Engineer: The target is a carboxymuconolactone decarboxylase family protein from Streptomyces: MRAAHKLAVPASRHPRFRLRSRLAAPGLTLRERRIITVACVALDDSPVPLQSHVTAALHSGDIAKEEMDEIVLHFAAYYGFAKGEALADAVERAWSKRPD

The starting antibody Fv, numbered sequentially along each chain, is: VH: DVQLQESGPSLVKPSQTLSLTCSVTGDSGKSDLISWIRKFPGNRLEYMGYVTDKGKTGYNPSLKSRISITRDTSKNQYYLDLNSVTTEDTATYYCANMDMDYWGQGTLVTVSA VL: DIVLTQSPATLSVTPGNSVSLSCRASQSVEDHLHWYQQKSHESPRLLIKYASILESGIPSRFSGSGSGTDFTLSINSVETEDFGMYFCQQVLGNNITFGGGTKLEIK

Here is the predicted structure of the unmutated complex.
């Protein structure tokens, strides 16, 4: 299940959720957006997008391995060990395939 | 390295169920998930769905009422069932791992009366 | 669904020349875009992951660029083994989609 498919109208046309120009007021950094996104996809129980977002975050360097491990712990405290293990597994898989 | 191989019938009649097997071998020992992808005549690719090593599934919404992906952990085999097929289901069917860096060789399934 | 539009549909090139293939997404996919090659009678082969990261074992003449909605696969000095189909794929959300492909053929 993905967040976008729950909307009856695309976000680009929705009166409340229409995106503003990021050049005018870029409120969150890419790193901050990645942290939020990782938590959202980990909760959504969708392993392929979860793997993709975790891998992108780690391999870009926007989130360090140690920071991602803290995110896993934090997430598991709120949403339980099953989803926390899924996130941890995605982190380990991404780390094992890192370019360096 | 992991190796994947699709198997099953190459010809299926309309309204029947298309059933394929993905056999996974190699020294990885680690199941992650297996995805099914198909390529139609004309080179259009469609992601069909997945099953995880714990049995969780996710399906392309366009197929949700007709598709079932399952697994047999003792045989390291993964199964695709597509119900009520039509000629529009004629395609080459692939299985792949989570990262889609390993793919089976593909198997052509023709749906024809 | 996020629609990926690849252009051109067919690209004819003389070996030794360089080419660029385009993939455009109907909405931002950030950097969650991958490129595959598929030669006749073969399975897809992953070339570029996350828009710009070269997969292990892929020749360095391949490169990827872009983010958001516009992506490019570049092949510097095309070799005869490079002819075939090229697909982009997005994995941003649940419903993974592929582009329609670009056929790279000998001029």
């Amino acid at each position: 299940m993905r967040a976008a498919h729950k909307l009856a109208v695309p976000a680009s046309r929705h009166p409340r959720f229409r995106l503003r120009s990021r050049l005018a007021a870029p409120g969150l950094t890419l790193r901050e957006r990645r942290i939020i996104t990782v938590a959202c996809v980990a909760l959504d129980d969708s392993p392929v997008p979860l793997q993709s977002h975790v891998t992108a975050a780690l391999h870009s360097g926007d989130i360090a391995k140690e920071e991602m491990d803290e995110i896993v712990l934090h997430f598991a405290a709120y949403y339980g060990f099953a989803k926390g293990e899924a996130l941890a597994d995605a982190v380990e898989r991404a780390w094992s395939k890192r370019p360096d | 390295d992991v190796q994947l191989q699709e198997s099953g019938p190459s010809l299926v009649k309309p309204s029947q169920t298309l059933s394929l097997t993905c056999s996974v071998t190699g020294d990885s020992g680690k199941s992650d998930l297996i995805s099914w992808i198909r390529k139609f005549p004309g080179n259009r690719l469609e992601y069909m769905g997945y099953v995880t090593d714990k049995g969780k599934t996710g399906y392309n919404p366009s197929l949700k009422s007709r598709i079932s992906i399952t697994r047999d952990t003792s045989k390291n085999q993964y199964y695709l069932d597509l119900n009520s097929v039509t000629t529009e289901d004629t395609a080459t069917y692939y299985c792949a791992n989570m990262d889609m860096d390993y793919w089976g060789q593909g198997t052509l399934v023709t749906v024809s009366a | 669904d996020i629609v990926l539009t690849q252009s051109p549909a067919t690209l004819s090139v003389t070996p030794g020349n360089s080419v660029s293939l385009s993939c455009r997404a109907s909405q931002s996919v950030e950097d969650h875009l991958h490129w595959y090659q598929q030669k006749s009678h073969e399975s897809p082969r992953l070339l570029i992951k996350y828009a710009s990261i070269l997969e292990s074992g892929i020749p360095s003449r391949f490169s990827g660029s872009g983010s958001g909605t516009d992506f490019t696969l570049s092949i510097n000095s095309v070799e005869t083994e490079d002819f075939g189909m090229y697909f982009c794929q997005q994995v941003l959300g649940n419903n993974i989609t592929f582009g329609g492909g670009t056929k790279l053929e000998i001029k």

Analyst: All structures and binding effects discussed here are predicted by computation, not measured in a laboratory.

Engineer: What does heavy Tyr50→Arg do in the opening round?

Analyst: It is inferior to the starting design by the score. The tyrosine, in CDR-H2, rests against target Pro47, as aromatic rings often do with proline. With arginine, the complex cannot be modelled reliably, so its contacts are unknown. The starting design remains the template.

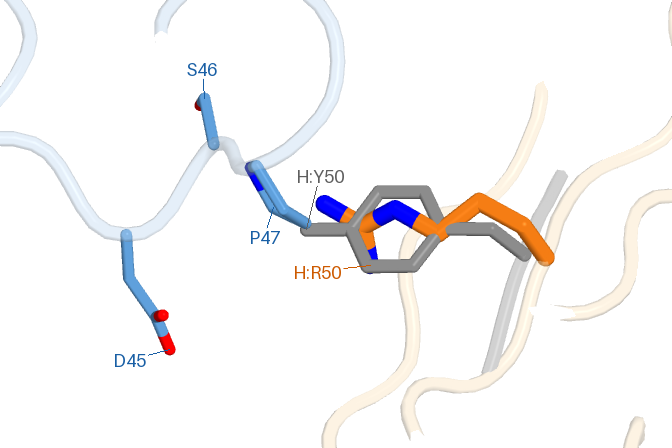
Heavy Tyr50→Arg near target Asp45, Ser46 and Pro47, with the old side chain gray, the new one orange and target residues blue. Dashes in these pictures mark polar contacts in a single prediction; the discussion ignores those that don't recur across predictions.

Engineer: How about light Ile96→Leu, in CDR-L3?

Analyst: The predicted effect is negative, so isoleucine stays. Both side chains touch target Val48, but with leucine, heavy Asp32 loses its salt bridge to target Arg93. The different branching may shift how the antibody sits.

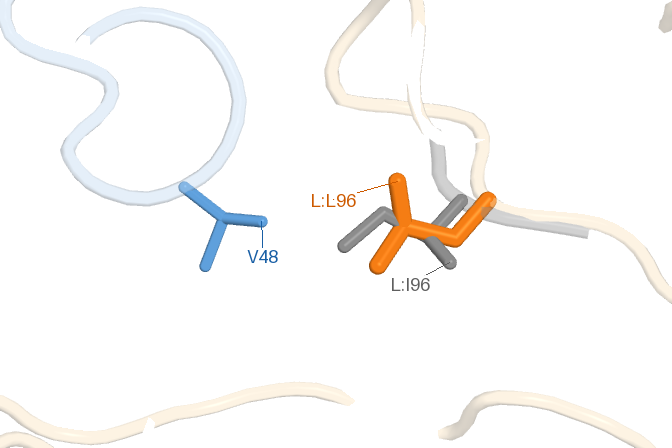
Light Ile96→Leu beside target Val48.

Engineer: And light Asn94→Glu, in the same loop?

Analyst: The score is essentially level, and the template is unchanged. Asparagine hydrogen-bonds to target Asp44 and Ser46, whereas glutamate only grazes target Ser46 and Pro49. Other contacts rearrange: light Val91, for instance, trades packing against target Ser52 for a backbone hydrogen bond. Gains and losses may cancel.

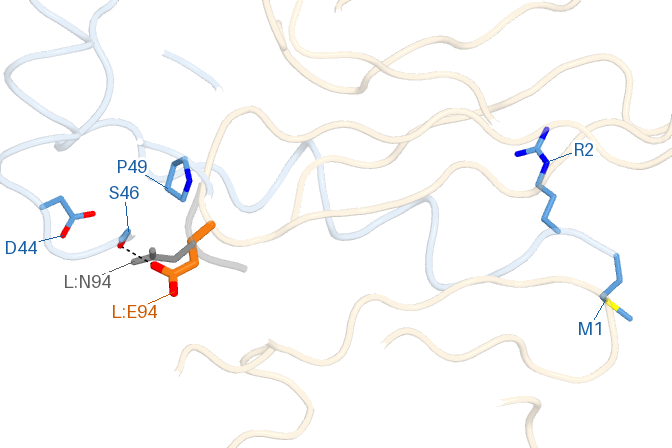
Light Asn94→Glu with target Asp44, Ser46 and Pro49.

Engineer: What happens with light Ile96→Asn?

Analyst: That design is inferior by the score and is dropped. Asparagine hardly reaches target Val48, and a polar amide is probably a poor partner for that hydrophobic side chain. Heavy Tyr50 and Lys56 gain some packing, but light Val91 and Leu92 lose theirs against target Ser52 and His53.

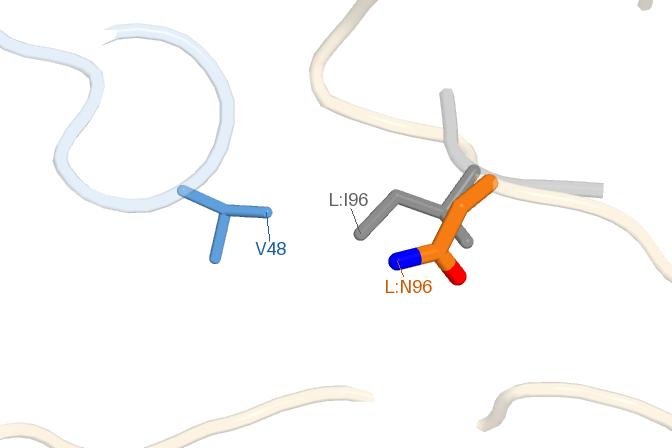
Light Ile96→Asn next to target Val48.

Engineer: What about light Ile53→Asp, in CDR-L2?

Analyst: The predicted effect is neutral. Neither residue makes a lasting contact with the target, which may be why the added charge matters so little. The template keeps isoleucine.

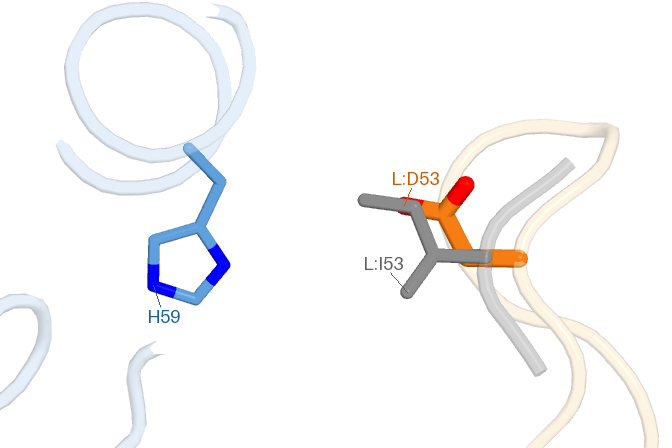
Light Ile53→Asp, shown with target His59.

Engineer: How does light Leu92→Ala fare?

Analyst: It is superior by the score and becomes the template. Leucine, in CDR-L3, lies against target His53 and forms a backbone hydrogen bond to it. Alanine gives up the packing but keeps the bond, and light Val91 gains contact with target Val48. Less bulk perhaps lets the loop settle more comfortably.

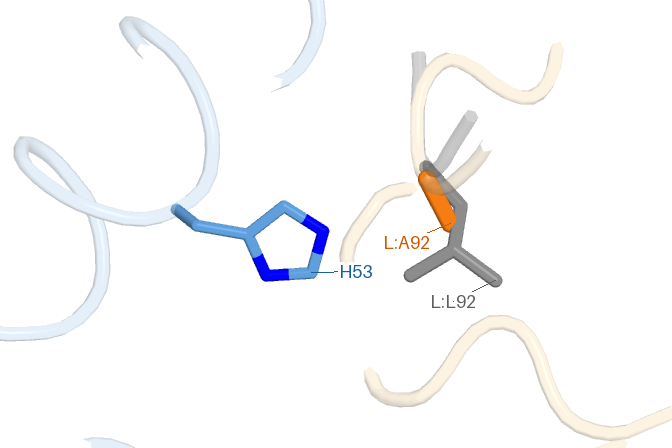
Light Leu92→Ala beside target His53.

Engineer: And light Ala92→Glu on that template?

Analyst: Here the predicted effect is negative. The backbone hydrogen bond to target His53 disappears, and glutamate merely brushes that histidine and target Pro49. Alanine stays, and its advantage over both leucine and glutamate suggests that a small side chain suits this spot.

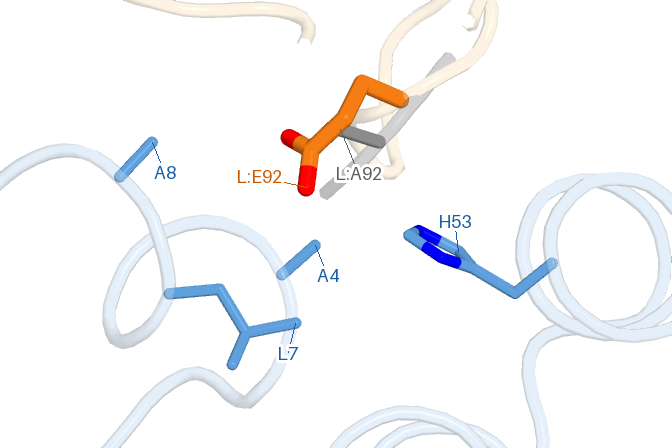
Light Ala92→Glu with target Ala4, Leu7, Ala8 and His53.

Engineer: What does light Val91→Leu do next door?

Analyst: By the score, it is inferior to the template. Valine touches target Val48, while the longer leucine leans on target Ser52 instead. Exchanging a hydrophobic partner for a polar one, with no hydrogen bond to offer, may explain the loss.

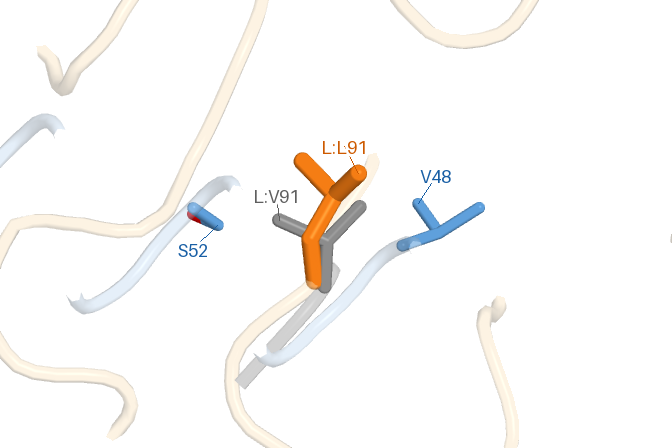
Light Val91→Leu with target Val48 and Ser52.

Engineer: And light Val91→Ser?

Analyst: The predicted effect is negative, so valine stays. Serine gives up target Val48 and hydrogen-bonds to target Ser52. Light His32 already bonds to that residue, so the new bond may add too little to repay the lost packing.

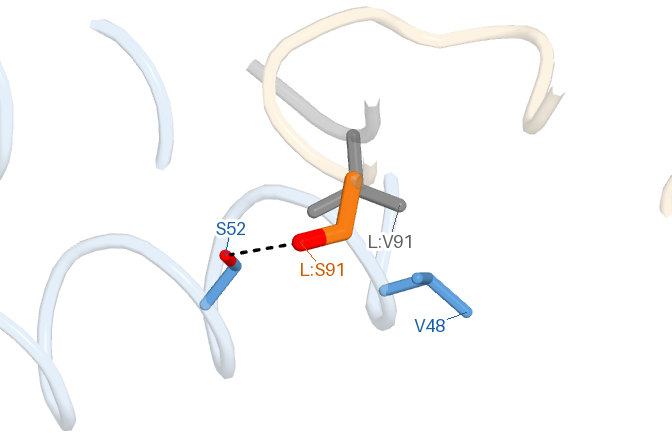
Light Val91→Ser near target Val48 and Ser52.

Engineer: What comes of light His32→Ile, in CDR-L1?

Analyst: This substitution is superior by the score and joins Ala92 in the template. Histidine both touches and hydrogen-bonds to target Ser52 and His53. Isoleucine cannot form those bonds, but it keeps the packing and extends it to target Ala56, about a helical turn along. Broader nonpolar coverage of the helix seems to outweigh the lost bonds.

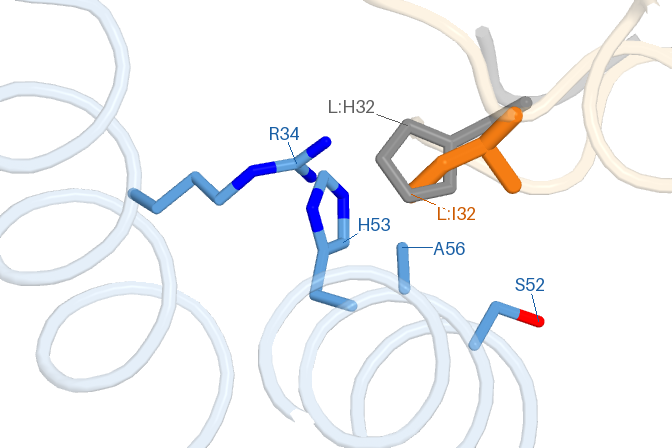
Light His32→Ile with target Arg34, Ser52, His53 and Ala56.

Engineer: What about light Asn94→Asp?

Analyst: The score hardly moves, and asparagine stays. Its hydrogen bond to target Asp44 gives way to a close approach between negative charges. That would normally be unfavorable, and the contacts do not explain the tolerance.

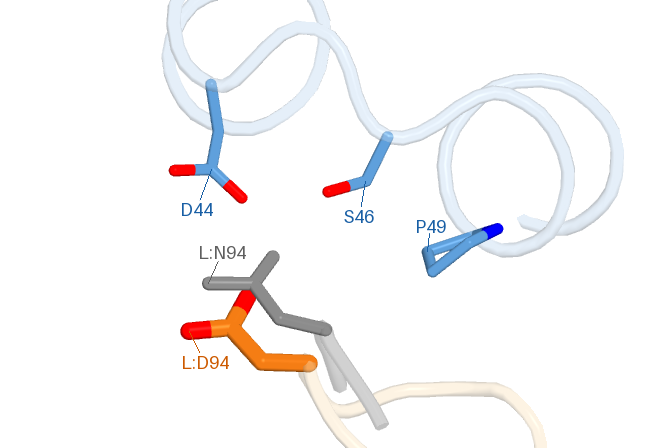
Light Asn94→Asp with target Asp44, Ser46 and Pro49.

Engineer: How does light Val91→Ser fare with light Ile32 in place?

Analyst: The predicted effect is positive, and serine enters the template. Valine here touches target Val48 and Ser52, and serine replaces that packing with a hydrogen bond to Ser52. Light His32→Ile is the only difference from the earlier round with this substitution. With the histidine gone, Ser52 plausibly needs a polar partner, making the same bond worth more.

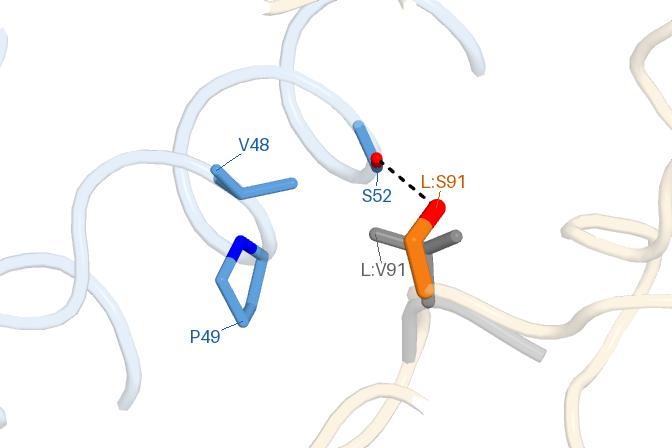
Light Val91→Ser with target Val48, Pro49 and Ser52.

Engineer: What does heavy Met100→Asp do in CDR-H3?

Analyst: It comes out inferior by the score and is not kept. Methionine has no consistent target contact, while aspartate forms a salt bridge with target Lys97. Despite some gains elsewhere, heavy Met98 loses its contact with target Gln51, and heavy Asp99 its salt bridge to target Arg93. The methionine may help hold the loop in shape.

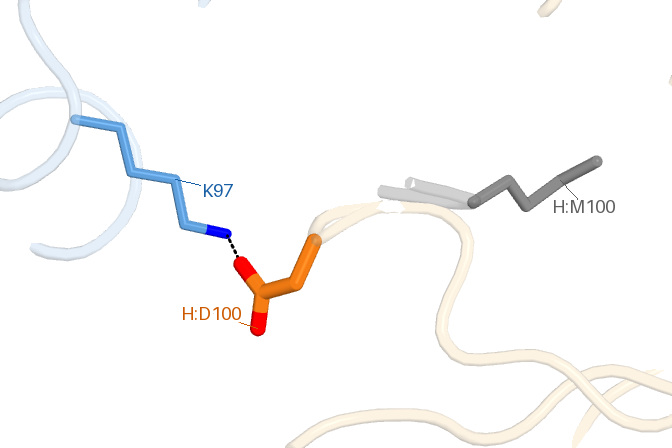
Heavy Met100→Asp near target Lys97, with the old binder laid onto the new pose.

Engineer: And light Asn94→Asp, now alongside light Ser91?

Analyst: Again the predicted effect is neutral, leaving the template as it is. The hydrogen bond to target Asp44 is once more replaced by like charges in close proximity. With the glutamate result, this suggests the asparagine's bond is dispensable.

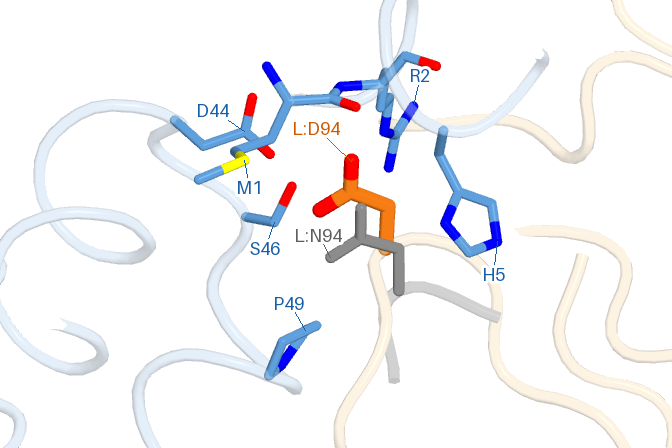
Light Asn94→Asp with target residues including Asp44, Ser46 and Pro49.

Engineer: How about light Gly93→Ser?

Analyst: The two designs are about even by the score, so glycine stays. Either residue only skims target Pro49. Light Ser91 gains a backbone hydrogen bond to target Ser52, without evident benefit.

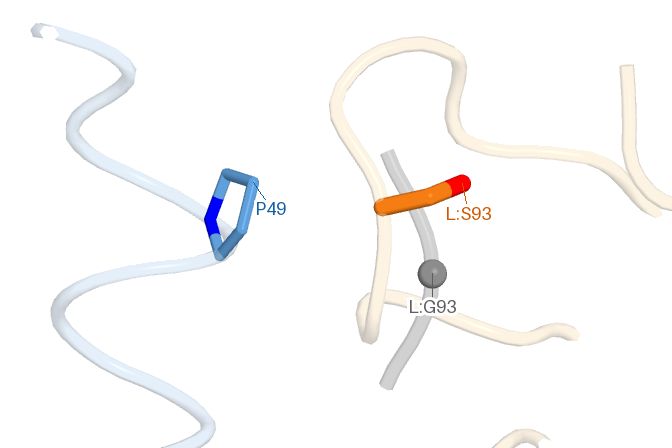
Light Gly93→Ser beside target Pro49.

Engineer: What happens with light Ile96→Phe?

Analyst: The predicted effect is strongly negative, and isoleucine is retained. The ring keeps contact with target Val48 and also reaches target Pro49, while heavy Tyr50 and light Ser91 gain contacts too. However, heavy Leu33 comes away from target Pro47, and heavy Asp99 loses its salt bridge to target Arg93. The extra bulk probably displaces the heavy chain's loops.

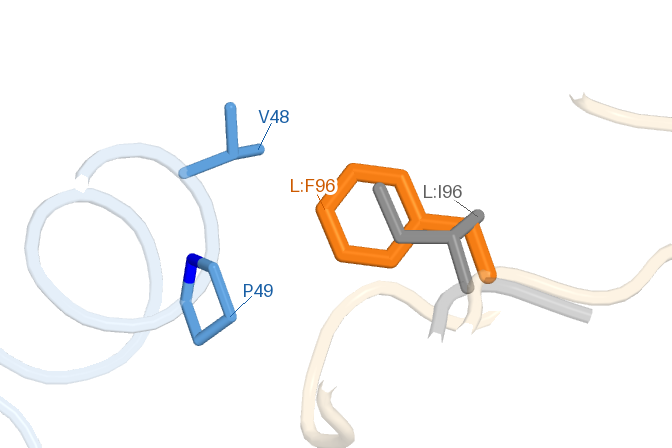
Light Ile96→Phe with target Val48 and Pro49.

Engineer: And heavy Tyr50→Arg on the current template?

Analyst: It is far inferior by the score and is discarded. Arginine still touches target Pro47 and hydrogen-bonds to the backbone of target Asp45, but heavy Lys56 loses its own bond to that backbone. The bond thus only changes hands, and a flexible, charged side chain likely covers proline less well than a ring does.

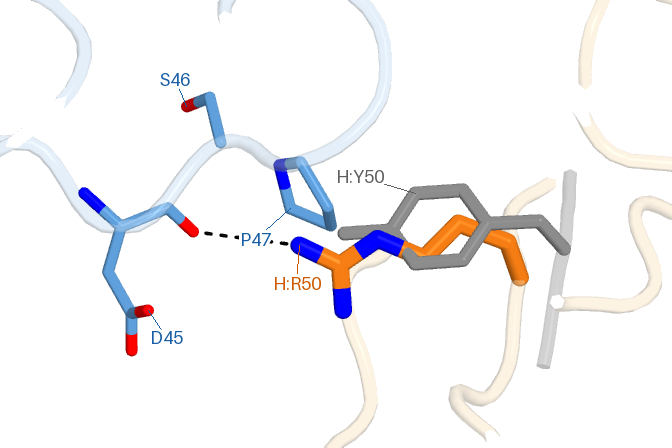
Heavy Tyr50→Arg with target Asp45, Ser46 and Pro47.

Engineer: Which design is best overall?

Analyst: The one carrying light His32→Ile/Val91→Ser/Leu92→Ala. It is far superior to the start by the score, and its interface is predicted with confidence. Its sequence is: VH: DVQLQESGPSLVKPSQTLSLTCSVTGDSGKSDLISWIRKFPGNRLEYMGYVTDKGKTGYNPSLKSRISITRDTSKNQYYLDLNSVTTEDTATYYCANMDMDYWGQGTLVTVSA VL: DIVLTQSPATLSVTPGNSVSLSCRASQSVEDILHWYQQKSHESPRLLIKYASILESGIPSRFSGSGSGTDFTLSINSVETEDFGMYFCQQSAGNNITFGGGTKLEIK

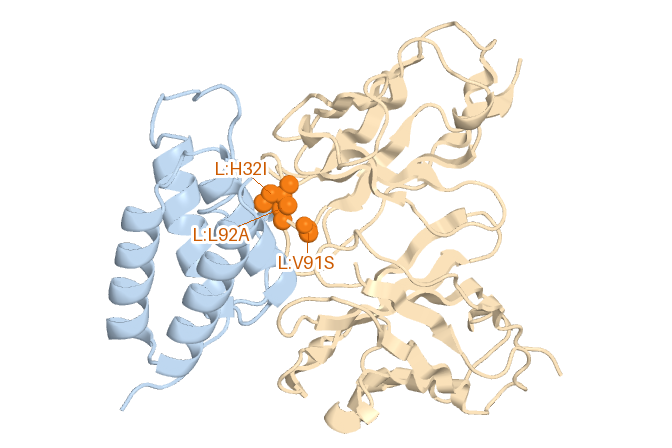
The final complex, with the target pale blue, the binder pale orange and side chains that differ from the start as orange spheres.

Engineer: So what does this target want from a binder?

Analyst: Along the target helix bearing Ser52, His53, Thr55 and Ala56, the predictions favor packing from light Ile32 and Tyr50. They also favor a small residue at light 92 that keeps its backbone bond to target His53, and serine at light 91, provided position 32 is isoleucine rather than histidine. Target Pro47 and Val48 suit the ring of heavy Tyr50 and the hydrophobic heavy Leu33 and light Ile96.

Complementary charges complete the modelled interface. Heavy Asp32 and Asp99 pair with target Arg93, Asp99 also with target Lys97, heavy Lys56 with target Asp45, and light Glu30 and Asp31 with target Arg34. Heavy Met98 lies against target Gln51 and Arg93. Most of these are untested by substitution.

Light 53, 93 and 94 tolerate the changes tried, without predicted gain. The predictions disfavor arginine at heavy 50, aspartate at heavy 100, leucine at light 91, long side chains at light 92, and leucine, asparagine or especially phenylalanine at light 96. They favor adding a contact only where it does not cost more among those already in place.